Researcher: The target is the DUF4926 domain-containing protein from Corynebacterium: MPFNLFQTVRLTTDIPADESIDPPEPALSAGTTGTVVDLLDGTAYLVEFADDQGRTIALPALTEDQITRA

The starting nanobody, numbered sequentially along its chain, is: DVQLVESGGGLVQPGGSLRLSCAYSGSVSSIVLVDWYRQAPGKERELVAGIWALEYIPADSTNYADSVKGRFTISRDSAKNTVYLQMNSLKPEDTAVYYCNARVLRSLKTYGYWGQGTQVTVSS

Predicted structure:
Amino acid sequence: MPFNLFQTVRLTTDIPADESIDPPEPALSAGTTGTVVDLLDGTAYLVEFADDQGRTIALPALTEDQITRA
Amino acid sequence: DVQLVESGGGLVQPGGSLRLSCAYSGSVSSIVLVDWYRQAPGKERELVAGIWALEYIPADSTNYADSVKGRFTISRDSAKNTVYLQMNSLKPEDTAVYYCNARVLRSLKTYGYWGQGTQVTVSS
């Protein structure tokens, strides 16, 4: 309902680094923008965060309260 | 669980071309993104190119490191569960072990799986 595929969104909260995965994902600050790339069951979204060259640096699954319209 | 097997590496002269393949198997429907990385001796592994594996994302939704733009092309053939890296105009600085990495969505978390790597050597 609130967010669509390919919509630009903004983090409402800090996301800690995840060193439990390989390659590890860096910490992301609240206010960082990302792109919705998948709609998951319930109220969750797969969100891409990319560097300044467009390369994916993190691909977390986030709930709708962790993101807002950019 | 996903397995990745790279192939197509070898020795090539500067200016030459190689095509790498990354064949993936196992829980392939859970793969969301496939990346090529490379690692030269004594260097950190660096991201080279990426392609989305989600079927509703067009096959030309790709990205590249600046150092390879215009020379390398990533592509996918979903029917063969394979991602390719076409490398043209090769330079000595492209010498590295090339790895593919698949990001897999499982239980609302993404995980990475690596292949074994394939050596590319660009030398006269």

Modeller: Every structure and effect here is a prediction, and none comes from measurement.

Researcher: What does W52→H in the binder's CDR2 do?

Modeller: The predicted effect is neutral, so the starting design remains the incumbent. Tryptophan lies against target V37, E48 and L59. Histidine keeps only E48 but hydrogen-bonds to it, perhaps offsetting the lost hydrophobic contact.

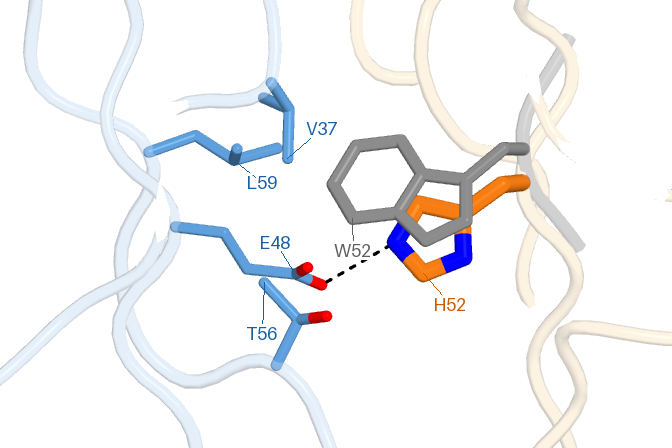
W52→H, with the old side chain gray, the new one orange, and target V37, E48, T56 and L59 blue. These views use one predicted model apiece and draw its polar contacts as dashes; a bond that most other predictions lack is treated as absent in the text.

Researcher: And V32→N + Y111→S + G112→D, across CDR1 and CDR3?

Modeller: A large predicted loss. Beforehand, V32 rests on target L46, Y111 has no consistent partner, and G112 grazes target D22. The new design has no reliable placement, so lost hydrophobic packing and repulsion between aspartates are only possible explanations.

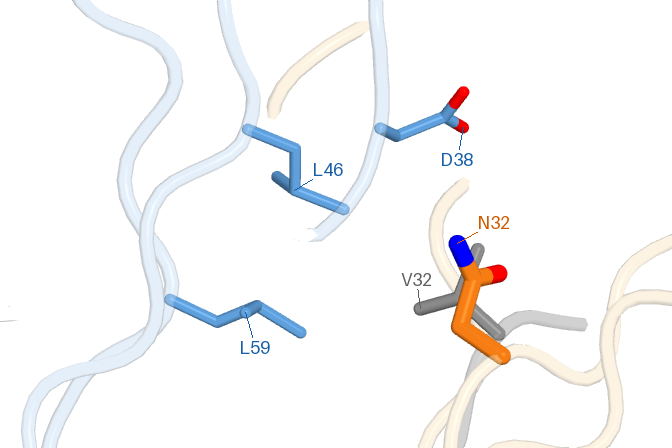
V32→N with target D38, L46 and L59.

Researcher: What about G112→A alone, in CDR3?

Modeller: The modelled interaction gets stronger, making this the incumbent. The added methyl group meets target I21, and binder W114 gains a hydrogen bond to the target's D22 backbone. Alanine may fill a small gap or steady the loop.

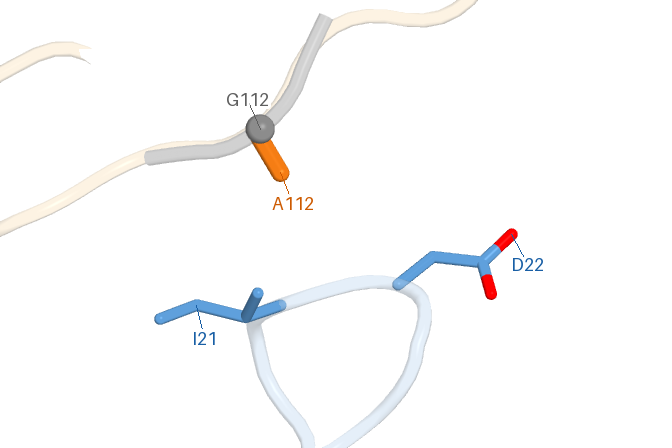
G112→A with target I21 and D22.

Researcher: How does W52→F fare in CDR2?

Modeller: The prediction is essentially unchanged, and tryptophan stays. Phenylalanine reaches the same target residues, V37, E48 and L59, suggesting that a smaller aromatic ring suffices.

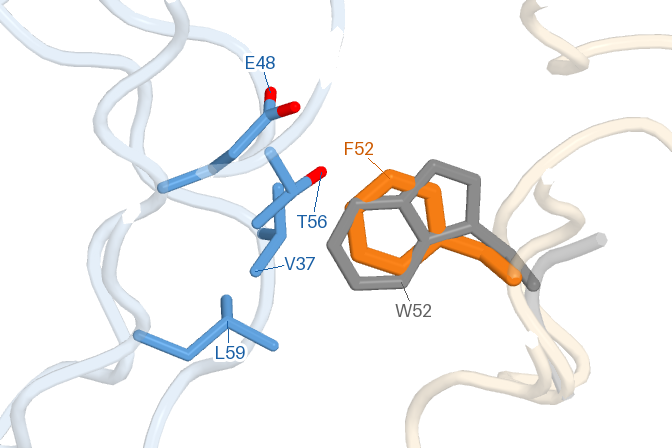
W52→F with target V37, E48, T56 and L59.

Researcher: And L105→W in CDR3?

Modeller: Its predicted effect is negative, so leucine stays. Leucine touches target L40, and tryptophan adds L46 and A61. However, binder T110 stops packing against target L59, and binder L54 leaves target V37. The bulk may disturb the fit, though contacts alone don't settle this.

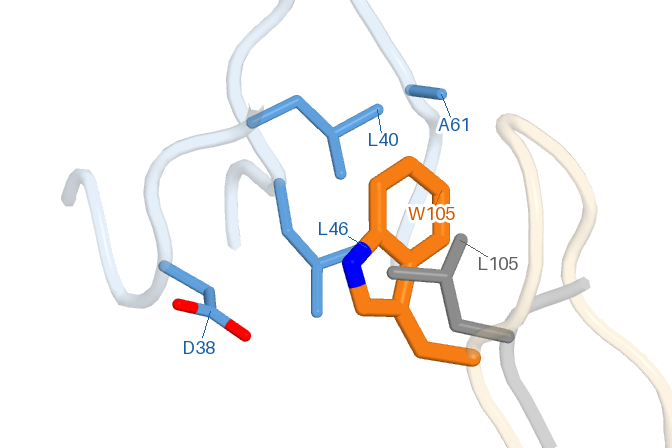
L105→W with target D38, L40, L46 and A61.

Researcher: What happens with S30→Y in CDR1?

Modeller: It brings a predicted gain and is carried forward. Serine has no lasting contact, whereas tyrosine lies against target D38 and hydrogen-bonds to it. The longer side chain probably brings a hydroxyl within reach of the carboxylate.

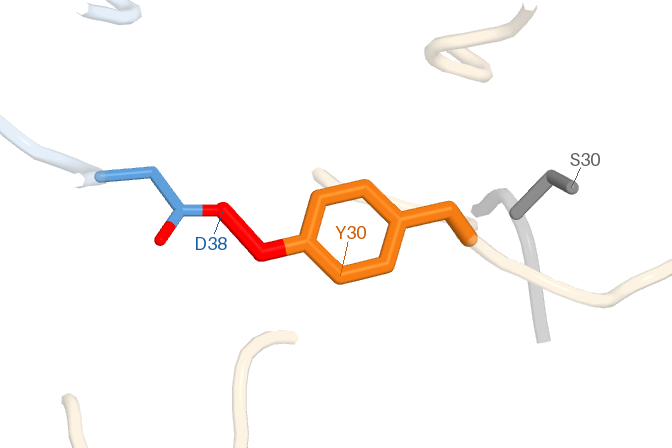
S30→Y with target D38.

Researcher: What does W52→F do on this incumbent?

Modeller: The predicted effect is again neutral, and the substitution is not kept. The ring holds target V37 and E48 but gives up L59, which binder V32 picks up, possibly in compensation.

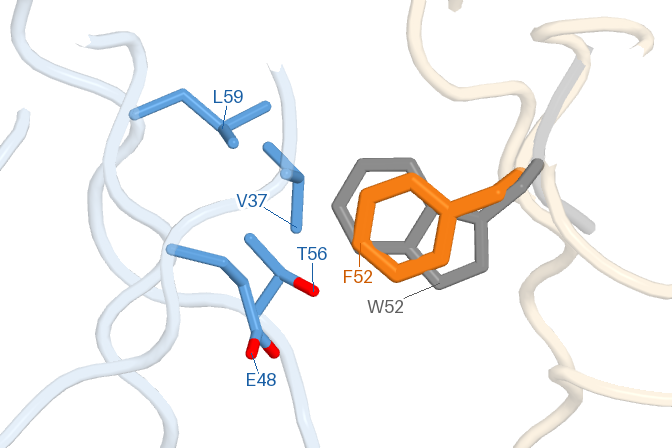
W52→F beside target V37, E48, T56 and L59.

Researcher: And L33→K + W52→F + Y56→D, across CDR1 and CDR2?

Modeller: Together they strengthen the modelled interaction, and all enter the incumbent. L33 lies against target T56 and L59; lysine instead forms a salt bridge with target E48 and hydrogen bonds to T56 and the G54 backbone. F52 retains target V37 and E48. Y56 packs against target L5, F6 and V37 and hydrogen-bonds to D38 and the V37 backbone, while aspartate merely brushes L5. Lysine's polar network plausibly outweighs that sacrifice, but no design isolates it.

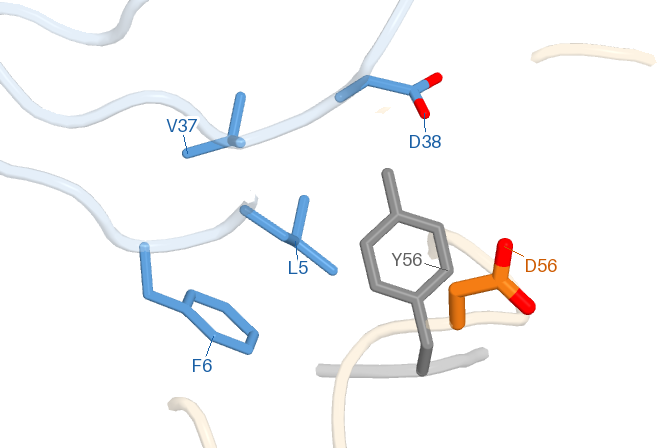
Y56→D with target L5, F6, V37 and D38.

Researcher: How about T110→W in CDR3?

Modeller: The modelled interaction gets much weaker, so threonine stays. It sits against target L59 and hydrogen-bonds to that residue's backbone. With tryptophan, no dependable arrangement of the complex emerges; the ring may simply be too large.

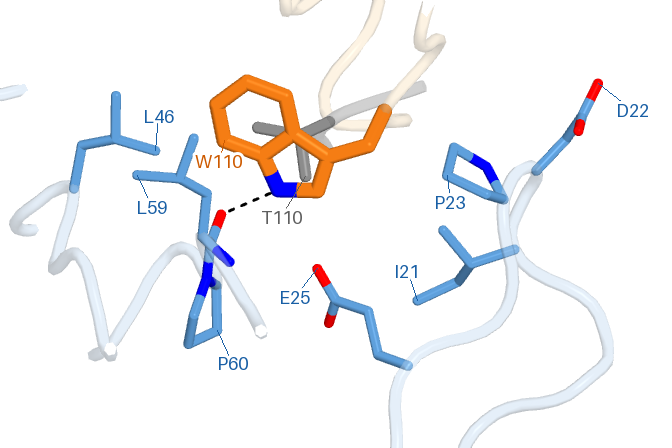
T110→W with target I21, D22, P23, E25, L46, L59 and P60.

Researcher: What follows from L54→K in CDR2?

Modeller: A large predicted loss, and the incumbent stands. Both side chains touch target D38, and lysine adds a salt bridge. But binder K33 loses its bond to target G54, while binder I57 and P58 lose target V37 and F6, respectively. The new charge pair apparently cannot repay that disruption.

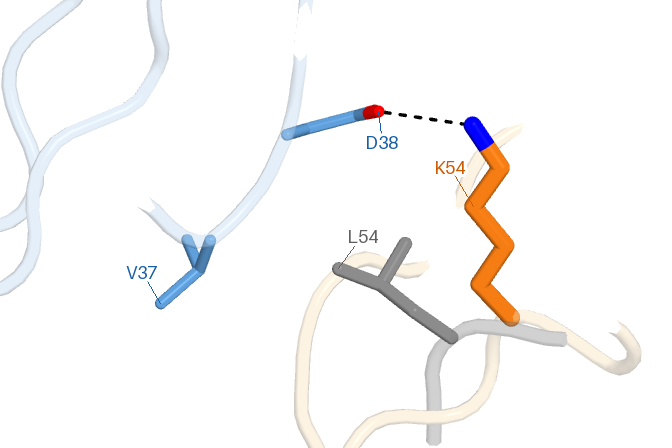
L54→K with target V37 and D38.

Researcher: And I57→M + T110→I + A112→W, across CDR2 and CDR3?

Modeller: The predicted effect is strongly negative, and none is kept. Methionine retains target F6 but loses V37. Isoleucine touches target L46 in place of threonine's packing and hydrogen bond at L59. Tryptophan presses against target D22, where alanine only skims I21 and D22. Losing threonine's bond may matter, but the substitutions cannot be judged separately.

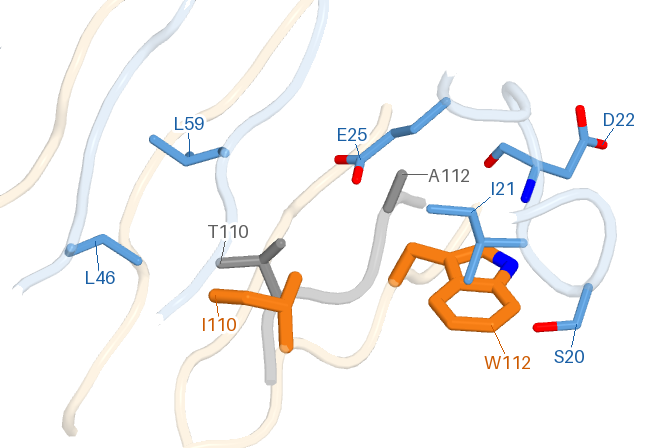
T110→I + A112→W with target S20, I21, D22, E25, L46 and L59.

Researcher: What does F52→I do in CDR2?

Modeller: It weakens the modelled interaction greatly, so phenylalanine remains. Isoleucine keeps target V37 but loses E48, and binder K33 loses its bond to target G54. A branched side chain seems a poor replacement for a flat ring here.

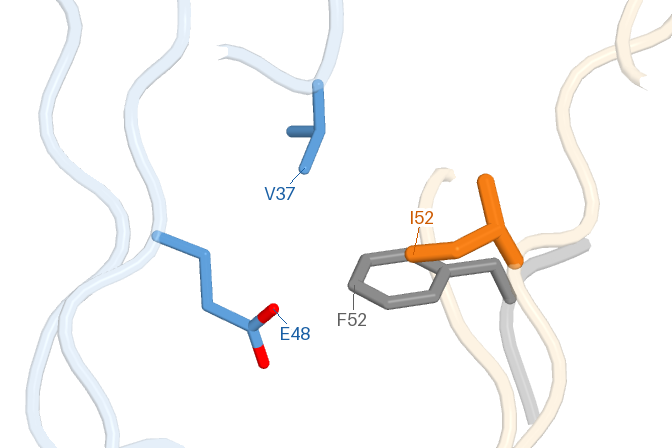
F52→I with target V37 and E48.

Researcher: And Y30→W in CDR1?

Modeller: The predicted loss is large, and tyrosine stays. Its packing and hydrogen bond with target D38 disappear, and tryptophan finds no stable partner. Aromatic character alone appears insufficient.

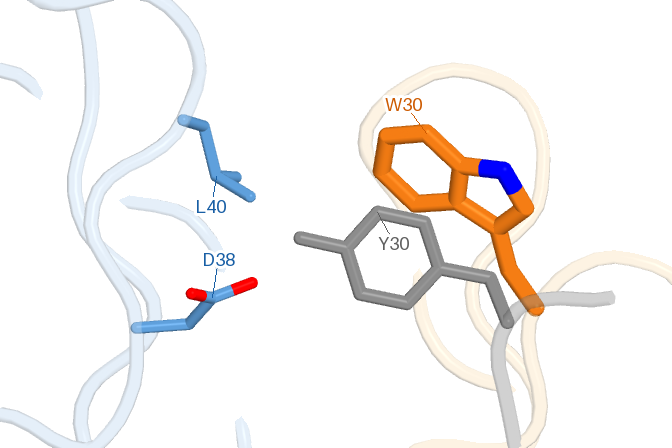
Y30→W with target D38 and L40.

Researcher: How does D35→T in CDR1 fare?

Modeller: The predicted effect is positive, giving a new incumbent. Aspartate only grazes target T56, and threonine makes no persistent contact, so direct interactions don't explain it. Elsewhere, binder L47 and D66 gain packing against target Q53, and binder T110 against target L46. Removing a charge near an acidic target may help indirectly.

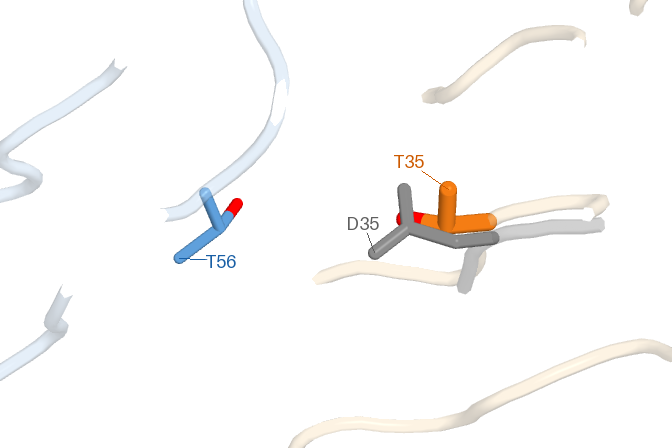
D35→T with target T56.

Researcher: What about F52→R in CDR2?

Modeller: That gives a large predicted loss and is dropped. Phenylalanine covers target V37 and E48, whereas the arginine design cannot be placed with confidence. Arginine could in principle pair with E48, but binder K33 already does, so another positive charge may crowd the site.

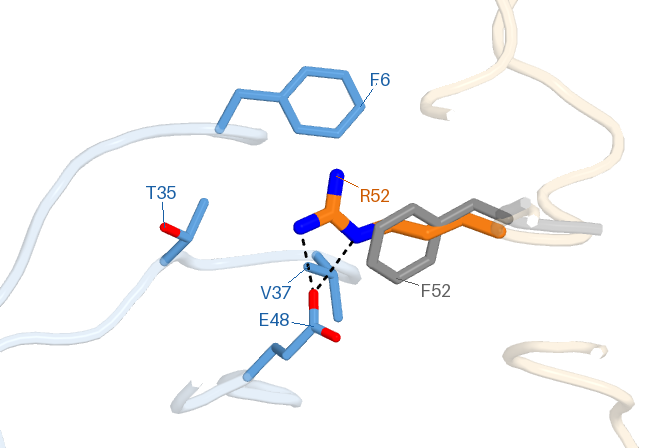
F52→R with target F6, T35, V37 and E48.

Researcher: And V32→L + I57→F + R103→W, one in each CDR?

Modeller: The modelled interaction becomes far weaker, leaving the incumbent in place. Leucine keeps target L46 and L59, and phenylalanine adds target L5 to F6 and V37. Tryptophan lies against the target's T56, I57 and L59 but forfeits arginine's salt bridge to E25. That bridge is a plausible cause, though it is not tested alone.

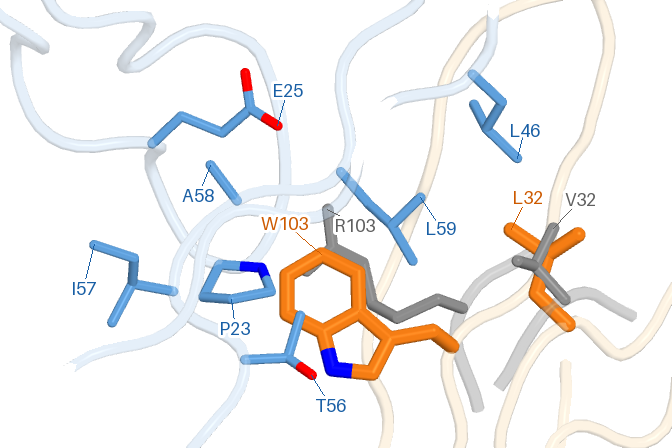
R103→W + V32→L with target P23, E25, L46, T56, I57, A58 and L59.

Researcher: What happens with L54→E in CDR2?

Modeller: Its predicted effect is strongly negative, so leucine stays. Where leucine rests on target D38, glutamate brings a like charge close and touches target L5. Repulsion may contribute, but lysine also loses here, and both cost binder I57 its contact with target V37. The position probably prefers a nonpolar side chain.

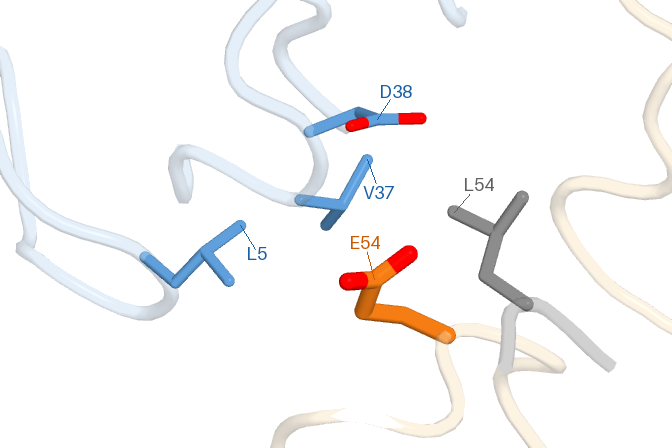
L54→E with target L5, V37 and D38.

Researcher: Which design is best overall?

Modeller: The one carrying S30→Y + L33→K + D35→T + W52→F + Y56→D + G112→A, a large predicted gain over the start with a confidently modelled interface. Its sequence is: DVQLVESGGGLVQPGGSLRLSCAYSGSVSYIVKVTWYRQAPGKERELVAGIFALEDIPADSTNYADSVKGRFTISRDSAKNTVYLQMNSLKPEDTAVYYCNARVLRSLKTYAYWGQGTQVTVSS

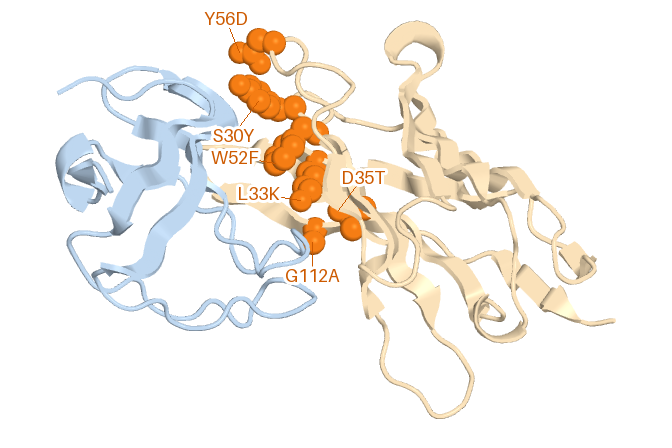
The final complex, with the target pale blue, the binder pale orange, and side chains that differ from the start as orange spheres.

Researcher: What does this target want from a binder?

Modeller: The predictions favor hydrophobic packing alongside well-placed partners for the target's acidic residues. Binder K33, R103 and K109 pair with target E48, E25 and D18, respectively, while binder Y30 hydrogen-bonds to target D38. Nonpolar binder V32, I57 and L105 cover target F6, V37, L40, L46 and L59. The framework contributes too, with N63 and D66 at target Q53 and W114 at target D22 and P23, though these positions are never varied.

On the binder, the predictions favor a flat ring at 52, leucine at 54, threonine at 110 for its bond to the target backbone, alanine at 112, and threonine over aspartate at 35. They disfavor tryptophan at 30, 105 or 110, either charge at 54, and isoleucine or arginine at 52. Extra bulk or a new salt bridge appears worthwhile only where the surrounding fit can accommodate it.